# Nanobody variants against a Thermoprotei phosphoribosyltransferase

The target is a phosphoribosyltransferase from Thermoprotei.

Target sequence: MKVVYLPWSKAIELCYRLASMILDNGRHYDTVVAISRGGLLPARIISDVIGVDDFIVLRSRFWGIGGRIREEPEVAMHEAVNVRGKDVIVVDEVVDTGATLAKITRLVKDMGARSVETAVLHYKSSSSFKPDYYAEKVDEWAWIFYPWSFSETLYGLAKTRGGDIYEEAFRVLREVNATELYLDPHRIRESLKRYTG

Starting nanobody, numbered sequentially rather than by an antibody scheme: QVQLQESGGGLVQPGGSLRLSCAASGFTFSDFAMSWVRQAPGKGLEVVSDIDDKGDITYYADSVRGRFTISRDNAKNTLYLQMNSLKPEDTAVYYCAKKPSGGHSDGIDYRGPGTQVTVSS

A model of the two together, with the target as the first chain:
């Protein structure tokens, strides 16, 4: 399995690249929808750059840590969310198979949105769902290690390898040549404990 | 090393059935959600079905709902896809896929080499 480590500086660069593409296209949007949690950072930057302050966070609880599913993919919403008649842009960090974006796009349309477009940092070209905007295309099977999902991703990678979680986590960091780390080894261990229970 | 090996593909007439199997090794199978994904000629990957780690919760693409059934046997480290009422548009390479832990992404971290399913008269 290939892992692509994304340091903060590159992740920020891709966020502004994506926002700039949307700005340059010149299309009007009323509302930014962030897919929680991976889409939060890119969506916040897009919201700022294109001047759209109507900002909605939609959650999908399709998959949990360790592969356990707690709920079906559904929006944790209440009746106050209103996209009726609005031009909406939905933002996530990546489209892999496209299932999440397809479901969220359909839901937002069913709620009465005038239009729904999609933007991601990484478009895996193997996906059957092509986003309207993407910052970077990825042509091979890879797990992208985003800086805003550091502990969760590190835990998942270490757990897949088996053995001692903490030893395997530090091996992962060496193998991916991790840089721009903001947690020292002690804090990484403490954070990973939150995932082991 | 994560290893996934699909079997059970082949040539079948429209309306027929096939059962795909996927043997998993190199990880604790019962800890992870799994998927069947397919790639038709000239198309991208499409998630056919997902199943959680315990086998209690499933998802099906609209194009296959009611015709396909995903299941798993955690004691045998095996994932299954029962495909009934097959149509020519089901023709694709079918991949067994492991989902990563964490998040609510539609990500896949490992897949097998795939098995060809051809539905033709």
């Amino acid at each position: 399995m290939k892992v692509v480590y994304l340091p903060w500086s590159k992740a920020i660069e891709l966020c502004y690249r994506l926002a700039s593409m949307i700005l340059d296209n010149g299309r009007h949007y009323d509302t930014v929808v962030a897919i929680s949690r991976g889409g939060l950072l890119p969506a916040r930057i897009i919201s700022d750059v294109i001047g759209v302050d109507d900002f909605i966070v939609l959650r999908s609880r399709f998959w949990g840590i360790g592969g356990r599913i707690r709920e079906e993919p559904e929006v944790a919403m209440h009746e106050a969310v209103n996209v009726r008649g609005k031009d909406v842009i939905v933002v996530d960090e990546v489209v892999d198979t496209g299932a999440t974006l397809a479901k969220i796009t359909r839901l937002v349309k069913d709620m009465g949105a005038r239009s729904v477009e999609t933007a991601v940092l990484h478009y895996k070209s193997s996906s059957s769902f092509k986003p309207d905007y993407y910052a970077e295309k990825v042509d091979e099977w890879a797990w992208i290690f985003y800086p805003w999902s550091f502990s969760e991703t590190l835990y998942g990678l270490a757990k897949t390898r088996g053995g001692d979680i903490y030893e395997e986590a530090f091996r992962v960091l060496r193998e991916v040549n991790a840089t721009e780390l903001y947690l020292d080894p002690h804090r990484i261990r403490e954070s990973l404990k939150r995932y082991t229970g | 090393q994560v290893q996934l090996q699909e079997s059970g593909g082949g040539l079948v007439q429209p309306g027929g059935s096939l059962r795909l199997s996927c043997a998993a090794s190199g990880f604790t199978f019962s800890d992870f959600a799994m998927s069947w994904v397919r790639q038709a000629p000239g198309k991208g990957l499409e998630v056919v079905s997902d199943i959680d780690d315990k086998g209690d919760i499933t998802y099906y693409a609209d194009s296959v709902r009611g015709r396909f059934t995903i299941s798993r046997d955690n004691a045998k480290n095996t994932l299954y896809l029962q495909m009934n009422s097959l149509k020519p548009e089901d023709t694709a390479v079918y991949y067994c896929a492991k989902k990563p832990s964490g998040g609510h992404s539609d990500g896949i971290d490992y897949r097998g080499p795939g098995t060809q399913v051809t539905v033709s008269s």

Every structure and every change in binding below is a prediction, not a measurement.

## 1. S101G

The edit S101G removes a small hydroxyl side chain from the binder's CDR3 loop. The serine only grazes the target's I65, G66 and G156.

The modelled interaction gets stronger, and this variant becomes the parent, the design on which further edits are made. G101 lightly touches target G64, I65 and G66. Elsewhere, binder Y59 gains packing against target R61 and binder K98 against target T160, while binder D106 loses its packing on target G98. Glycine contributes little contact itself, so it may help by letting the loop turn more comfortably.

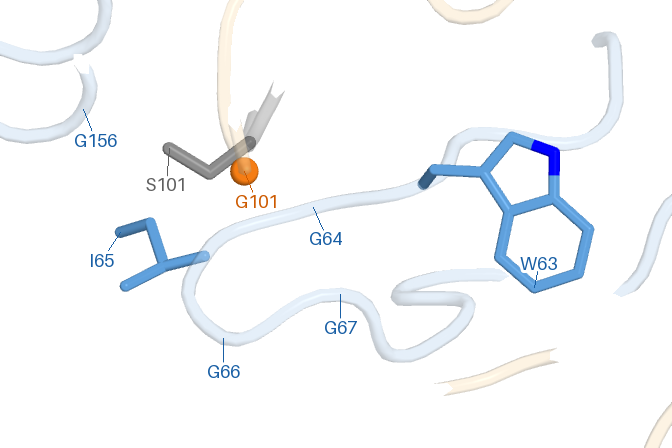
S101G near target G64, I65, G66 and G156, with the old side chain in gray, the new one in orange and target residues in blue. Only one of the repeated predictions is pictured each time, with dashes for its possible hydrogen bonds; the text follows the consensus of the predictions, so the two can differ.

## 2. I51M

In CDR2, I51M exchanges a branched hydrophobic side chain for a more flexible one. The isoleucine just brushes target W63.

Predicted binding is essentially unchanged, and the parent stays. M51 has no consistent contact with the target, which suggests that this position is peripheral to the interface.

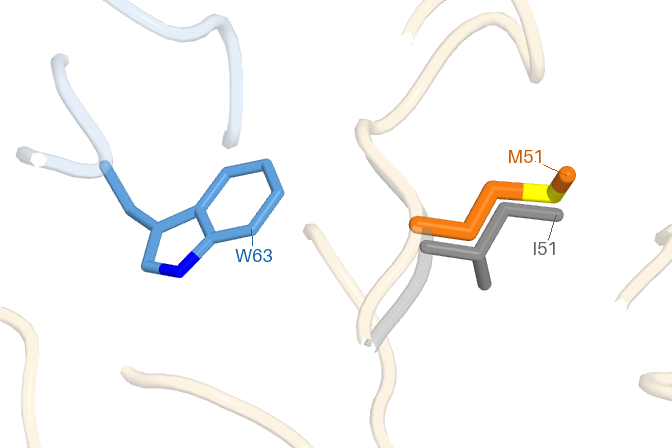
I51M beside target W63.

## 3. A33Q

A33Q puts a longer, polar side chain into CDR1, where the alanine's methyl group rests against target W63 and G67.

This edit is predicted to destabilize the complex and is dropped. The variant cannot be placed reliably on the target, so its contacts are unknown. Glutamine may be too large for the space beside the tryptophan.

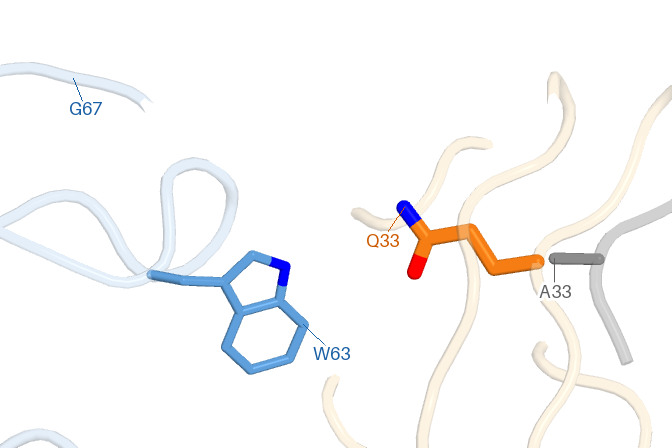
A33Q with target W63 and G67.

## 4. D31N

The binder's D31, also in CDR1, lies against target K159 and forms a salt bridge with it. D31N keeps roughly the same shape but removes the negative charge.

The modelled interaction weakens, so aspartate stays. No dependable bound structure emerges, but a likely cause is that a neutral amide cannot replace the charge pairing with lysine.

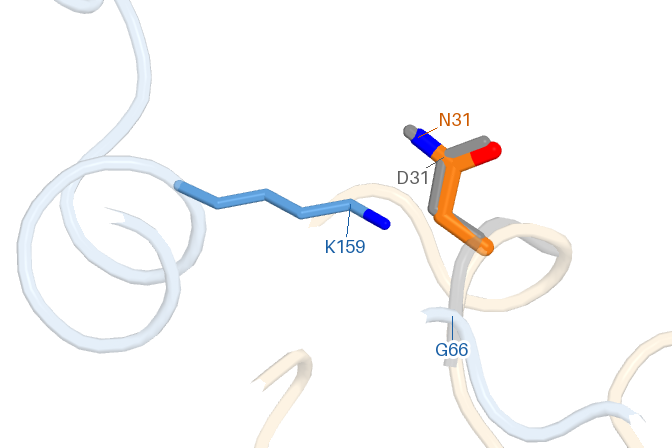
D31N near target G66 and K159.

## 5. D106L

D106L replaces a CDR3 carboxylate with a hydrophobic group of similar size. In the parent, the aspartate hydrogen-bonds to target T97 and to the backbone of target A99.

A large destabilization of the complex is predicted, and the edit is discarded. How the variant would sit is uncertain. Leucine's side chain cannot accept hydrogen bonds, so it probably leaves the polar groups of this target segment without a partner.

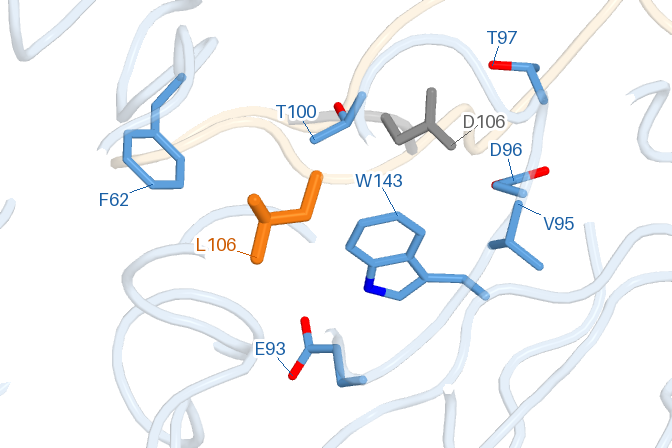
D106L laid onto the parent's pose, near target D96, T97 and T100.

## 6. P100F

The binder's P100, in CDR3, sits against target W143. P100F trades its compact ring for a large aromatic side chain.

The edit is predicted to stabilize the complex and joins S101G in the parent. F100 keeps the contact with W143 and also reaches T153, G156 and L157 on a target helix. Covering this extra, largely nonpolar surface appears to outweigh the loss of a hydrogen bond from the backbone of binder G103 to target E152.

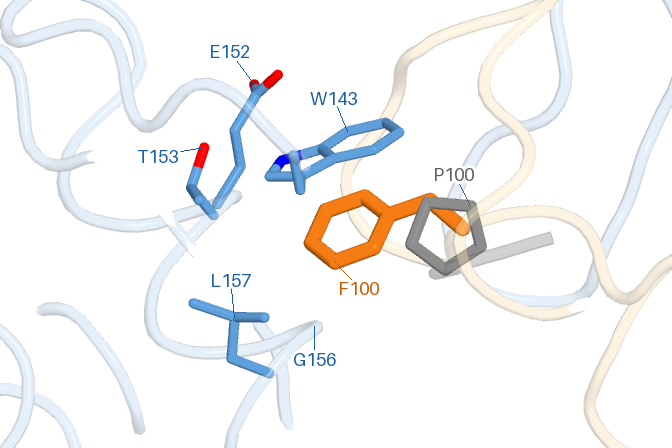
P100F among target W143, E152, T153, G156 and L157.

## 7. S105F

S105F introduces phenylalanine further along CDR3, where the serine hydrogen-bonds to target T100.

Here the modelled interaction gets weaker, and the parent keeps its serine. F105 finds no lasting partner on the target. The edit seems to give up a polar contact without gaining any packing in return.

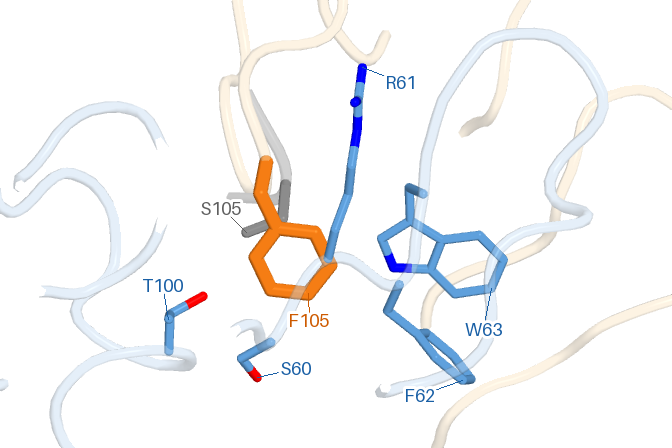
S105F near target R61, F62, W63 and T100.

## 8. A33T

A33T places a short, branched side chain bearing a hydroxyl in CDR1. The parent's alanine contacts target W63 and G67.

The complex is predicted to be less stable, so alanine remains. T33 still meets W63 but no longer packs against G67. Since both threonine and glutamine fare worse than alanine, this site probably prefers a very small, nonpolar side chain.

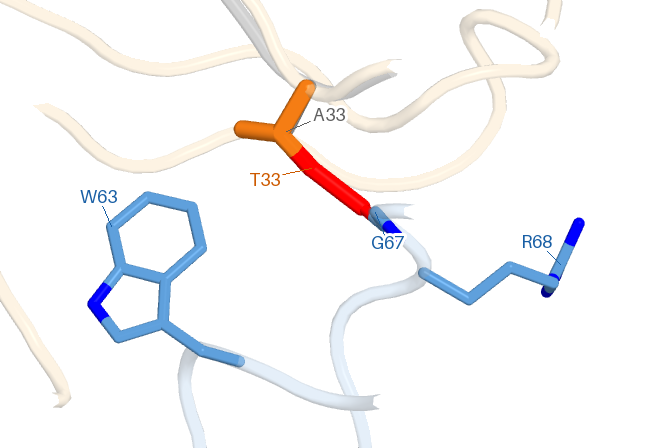
A33T beside target W63, G67 and R68.

## 9. K99H

In CDR3, the binder's K99 lies against target W63. K99H swaps its long, positively charged chain for a shorter, mostly neutral ring.

The modelled interaction becomes much weaker, and the edit is not kept. There is no trustworthy arrangement of the complex to inspect. Lysine can lay its flexible chain along a tryptophan and bring a positive charge near the ring, and histidine may do neither well.

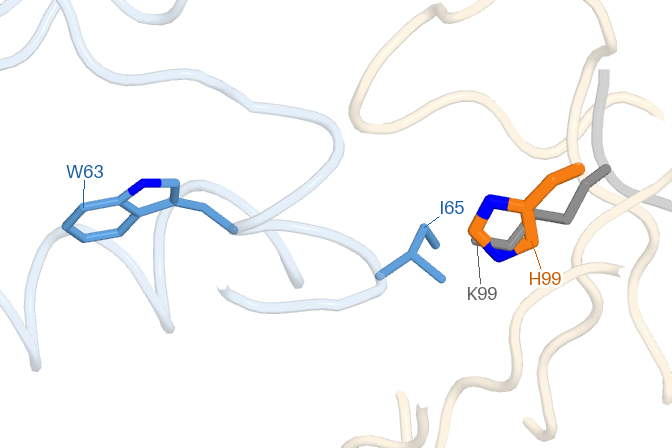
K99H with target W63 and I65.

## 10. D50Y

D50Y replaces a short acidic residue in CDR2 with a bulky aromatic one. The aspartate is another of the binder's contacts with target W63.

This edit is predicted to destabilize the complex severely, leaving the parent as it is. The variant has no well-defined placement. Aromatic rings can stack, but with binder A33 and K99 already around W63, tyrosine may have no room. The lost charge could also matter.

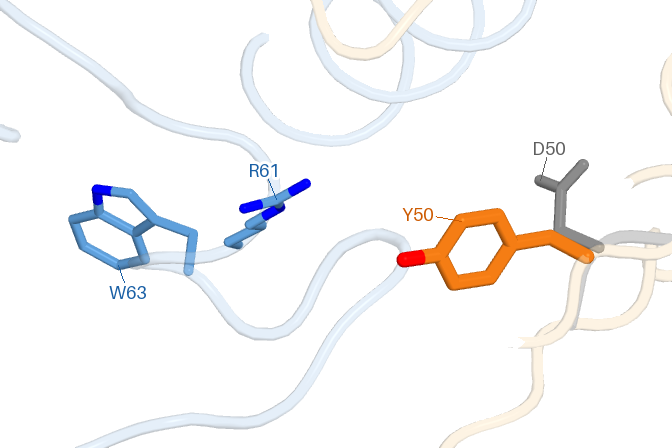
D50Y near target R61 and W63.

## 11. I108N

The binder's I108, in CDR3, presses against target W141, while its backbone hydrogen-bonds to target D96. I108N turns the hydrophobic side chain into a polar amide.

Predicted binding falls sharply, and isoleucine is retained. The new contacts cannot be established. Asparagine has the same backbone groups, so the likelier explanation is the loss of a nonpolar partner for the tryptophan.

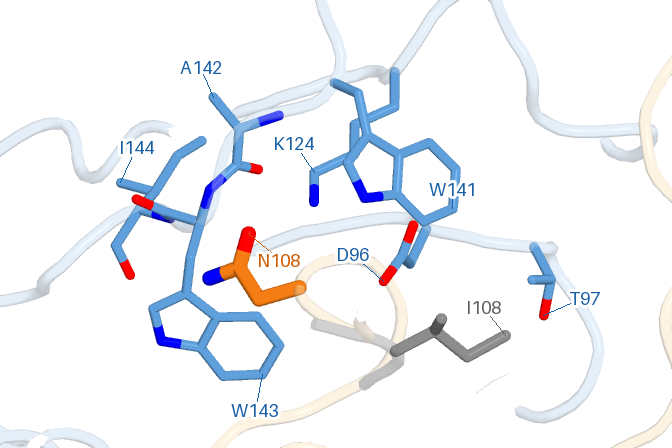
I108N overlaid on the parent's pose, with target D96, T97, W141 and W143.

## 12. D106G

D106G removes the CDR3 aspartate's side chain altogether. In the model of the current parent, this residue makes only glancing contact with target W63, D96, T97, A99 and T100.

The modelled interaction gets far weaker, and the variant is set aside. It yields no reliable bound geometry, and the parent's light contacts do not explain so large a loss. Leucine and glycine both lack the carboxylate, however, which suggests that this group matters even though its hydrogen bonds vary between models.

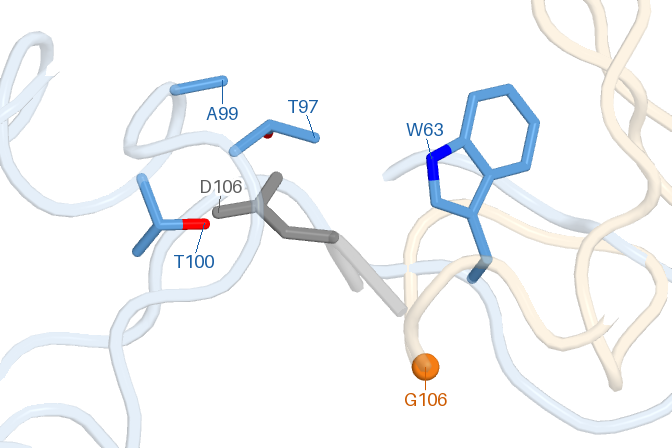
D106G laid onto the parent's pose, near target W63, T97, A99 and T100.

## 13. K98N

Near the start of CDR3, the binder's K98 both hydrogen-bonds to and leans on target T160. K98N shortens the side chain and removes its charge.

The prediction is a much less stable complex, so lysine stays. N98 holds no steady contact, and the binder shifts on the target. Binder V2 now meets target T160, binder A33 forms a backbone hydrogen bond with target G67, and binder D53 forms a salt bridge with target R68. Meanwhile, binder F100 loses its packing against target T153 and L157. Lysine's reach may hold CDR3 against this helix, and the new contacts apparently do not compensate.

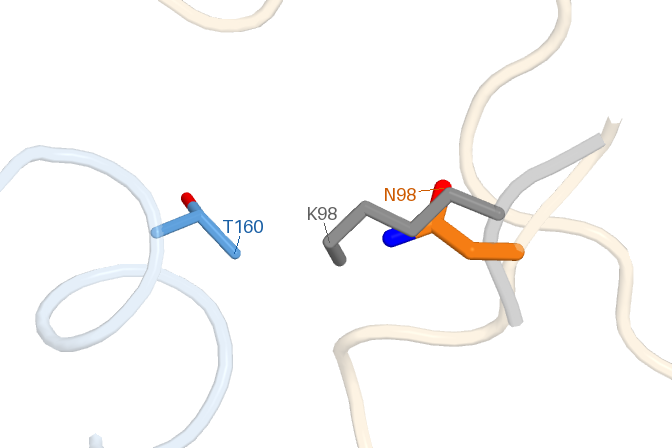
K98N beside target T160.

## 14. G101P

G101P replaces a flexible CDR3 residue with one whose ring restricts the backbone. The parent's glycine only skims target G156.

The modelled interaction strengthens, and this variant becomes the parent. P101 sits against G156, and binder H104 gains a contact with target V94. Glycine and proline both suit turns and both lack serine's hydroxyl, which may explain why each improves on what came before. Proline also adds packing and may steady the loop.

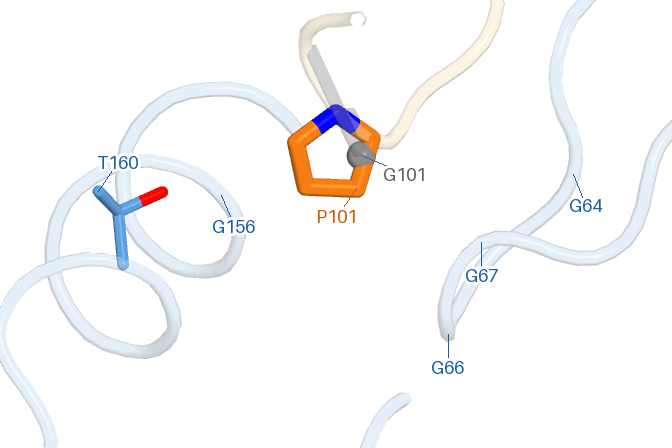
G101P near target G64, G66, G156 and T160.

## 15. G107Y

G107Y adds a large aromatic side chain to CDR3, where the glycine lightly touches target D96 and W143.

The edit is predicted to destabilize the complex greatly and is not carried forward. Yet Y107 packs against target V94, D96 and W143. Binder H104 trades its packing on target V94 for a hydrogen bond to target E93, the backbone of binder I108 bonds to target D96, and binder Y110 meets target T160. These added contacts do not explain the loss. Tyrosine may strain the loop or shield the charge of D96 from water.

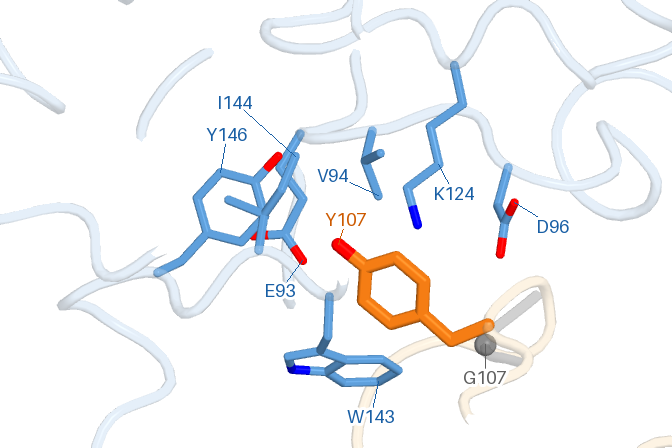
G107Y among target E93, V94, D96 and W143.

## What this target wants from a binder

The best design carries P100F and S101P, the latter reached by way of glycine. Its modelled interaction is much stronger than that of the start, with moderate confidence in the predicted interface.

Final sequence: QVQLQESGGGLVQPGGSLRLSCAASGFTFSDFAMSWVRQAPGKGLEVVSDIDDKGDITYYADSVRGRFTISRDNAKNTLYLQMNSLKPEDTAVYYCAKKFPGGHSDGIDYRGPGTQVTVSS

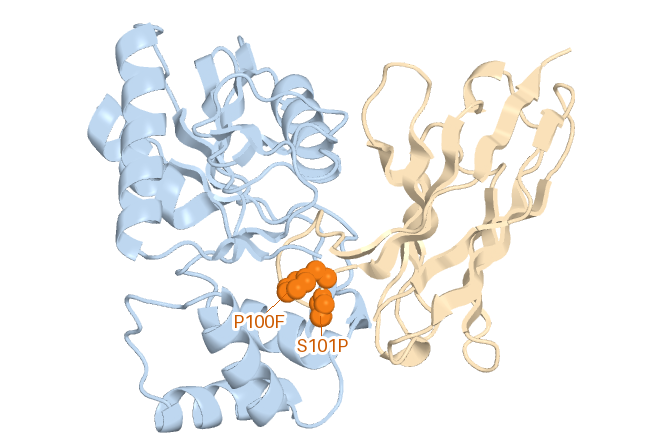
The whole final complex, with the target in pale blue, the binder in pale orange and the side chains that differ from the start as orange spheres.

The predictions favor a binder whose CDR3 carries much of the interface. Along the target helix containing T153 and T160, they favor a long hydrogen-bond donor at binder position 98, an aromatic ring at 100 that also reaches target W143, and proline at 101. A negative charge at binder position 31 suits target K159.

Around target W63, the preferred binder residues are a small A33, a short acidic D50 and a long, flexible K99. Target W141 is best served by a hydrophobic residue at binder position 108. It also meets binder framework residues L45 and R111, which these variants leave untested. The target segment from T97 to T100 favors small polar partners: a hydroxyl at binder position 105 and, especially, a carboxylate at 106.

The predictions argue against adding bulk at binder positions 33, 50, 105 and 107, removing the charge at 31 or 106, replacing the lysines at 98 and 99 with shorter residues, and making 108 polar. A larger side chain appears to help where it reaches a compatible surface, as at 100, but more contacts alone do not make a stronger modelled interaction.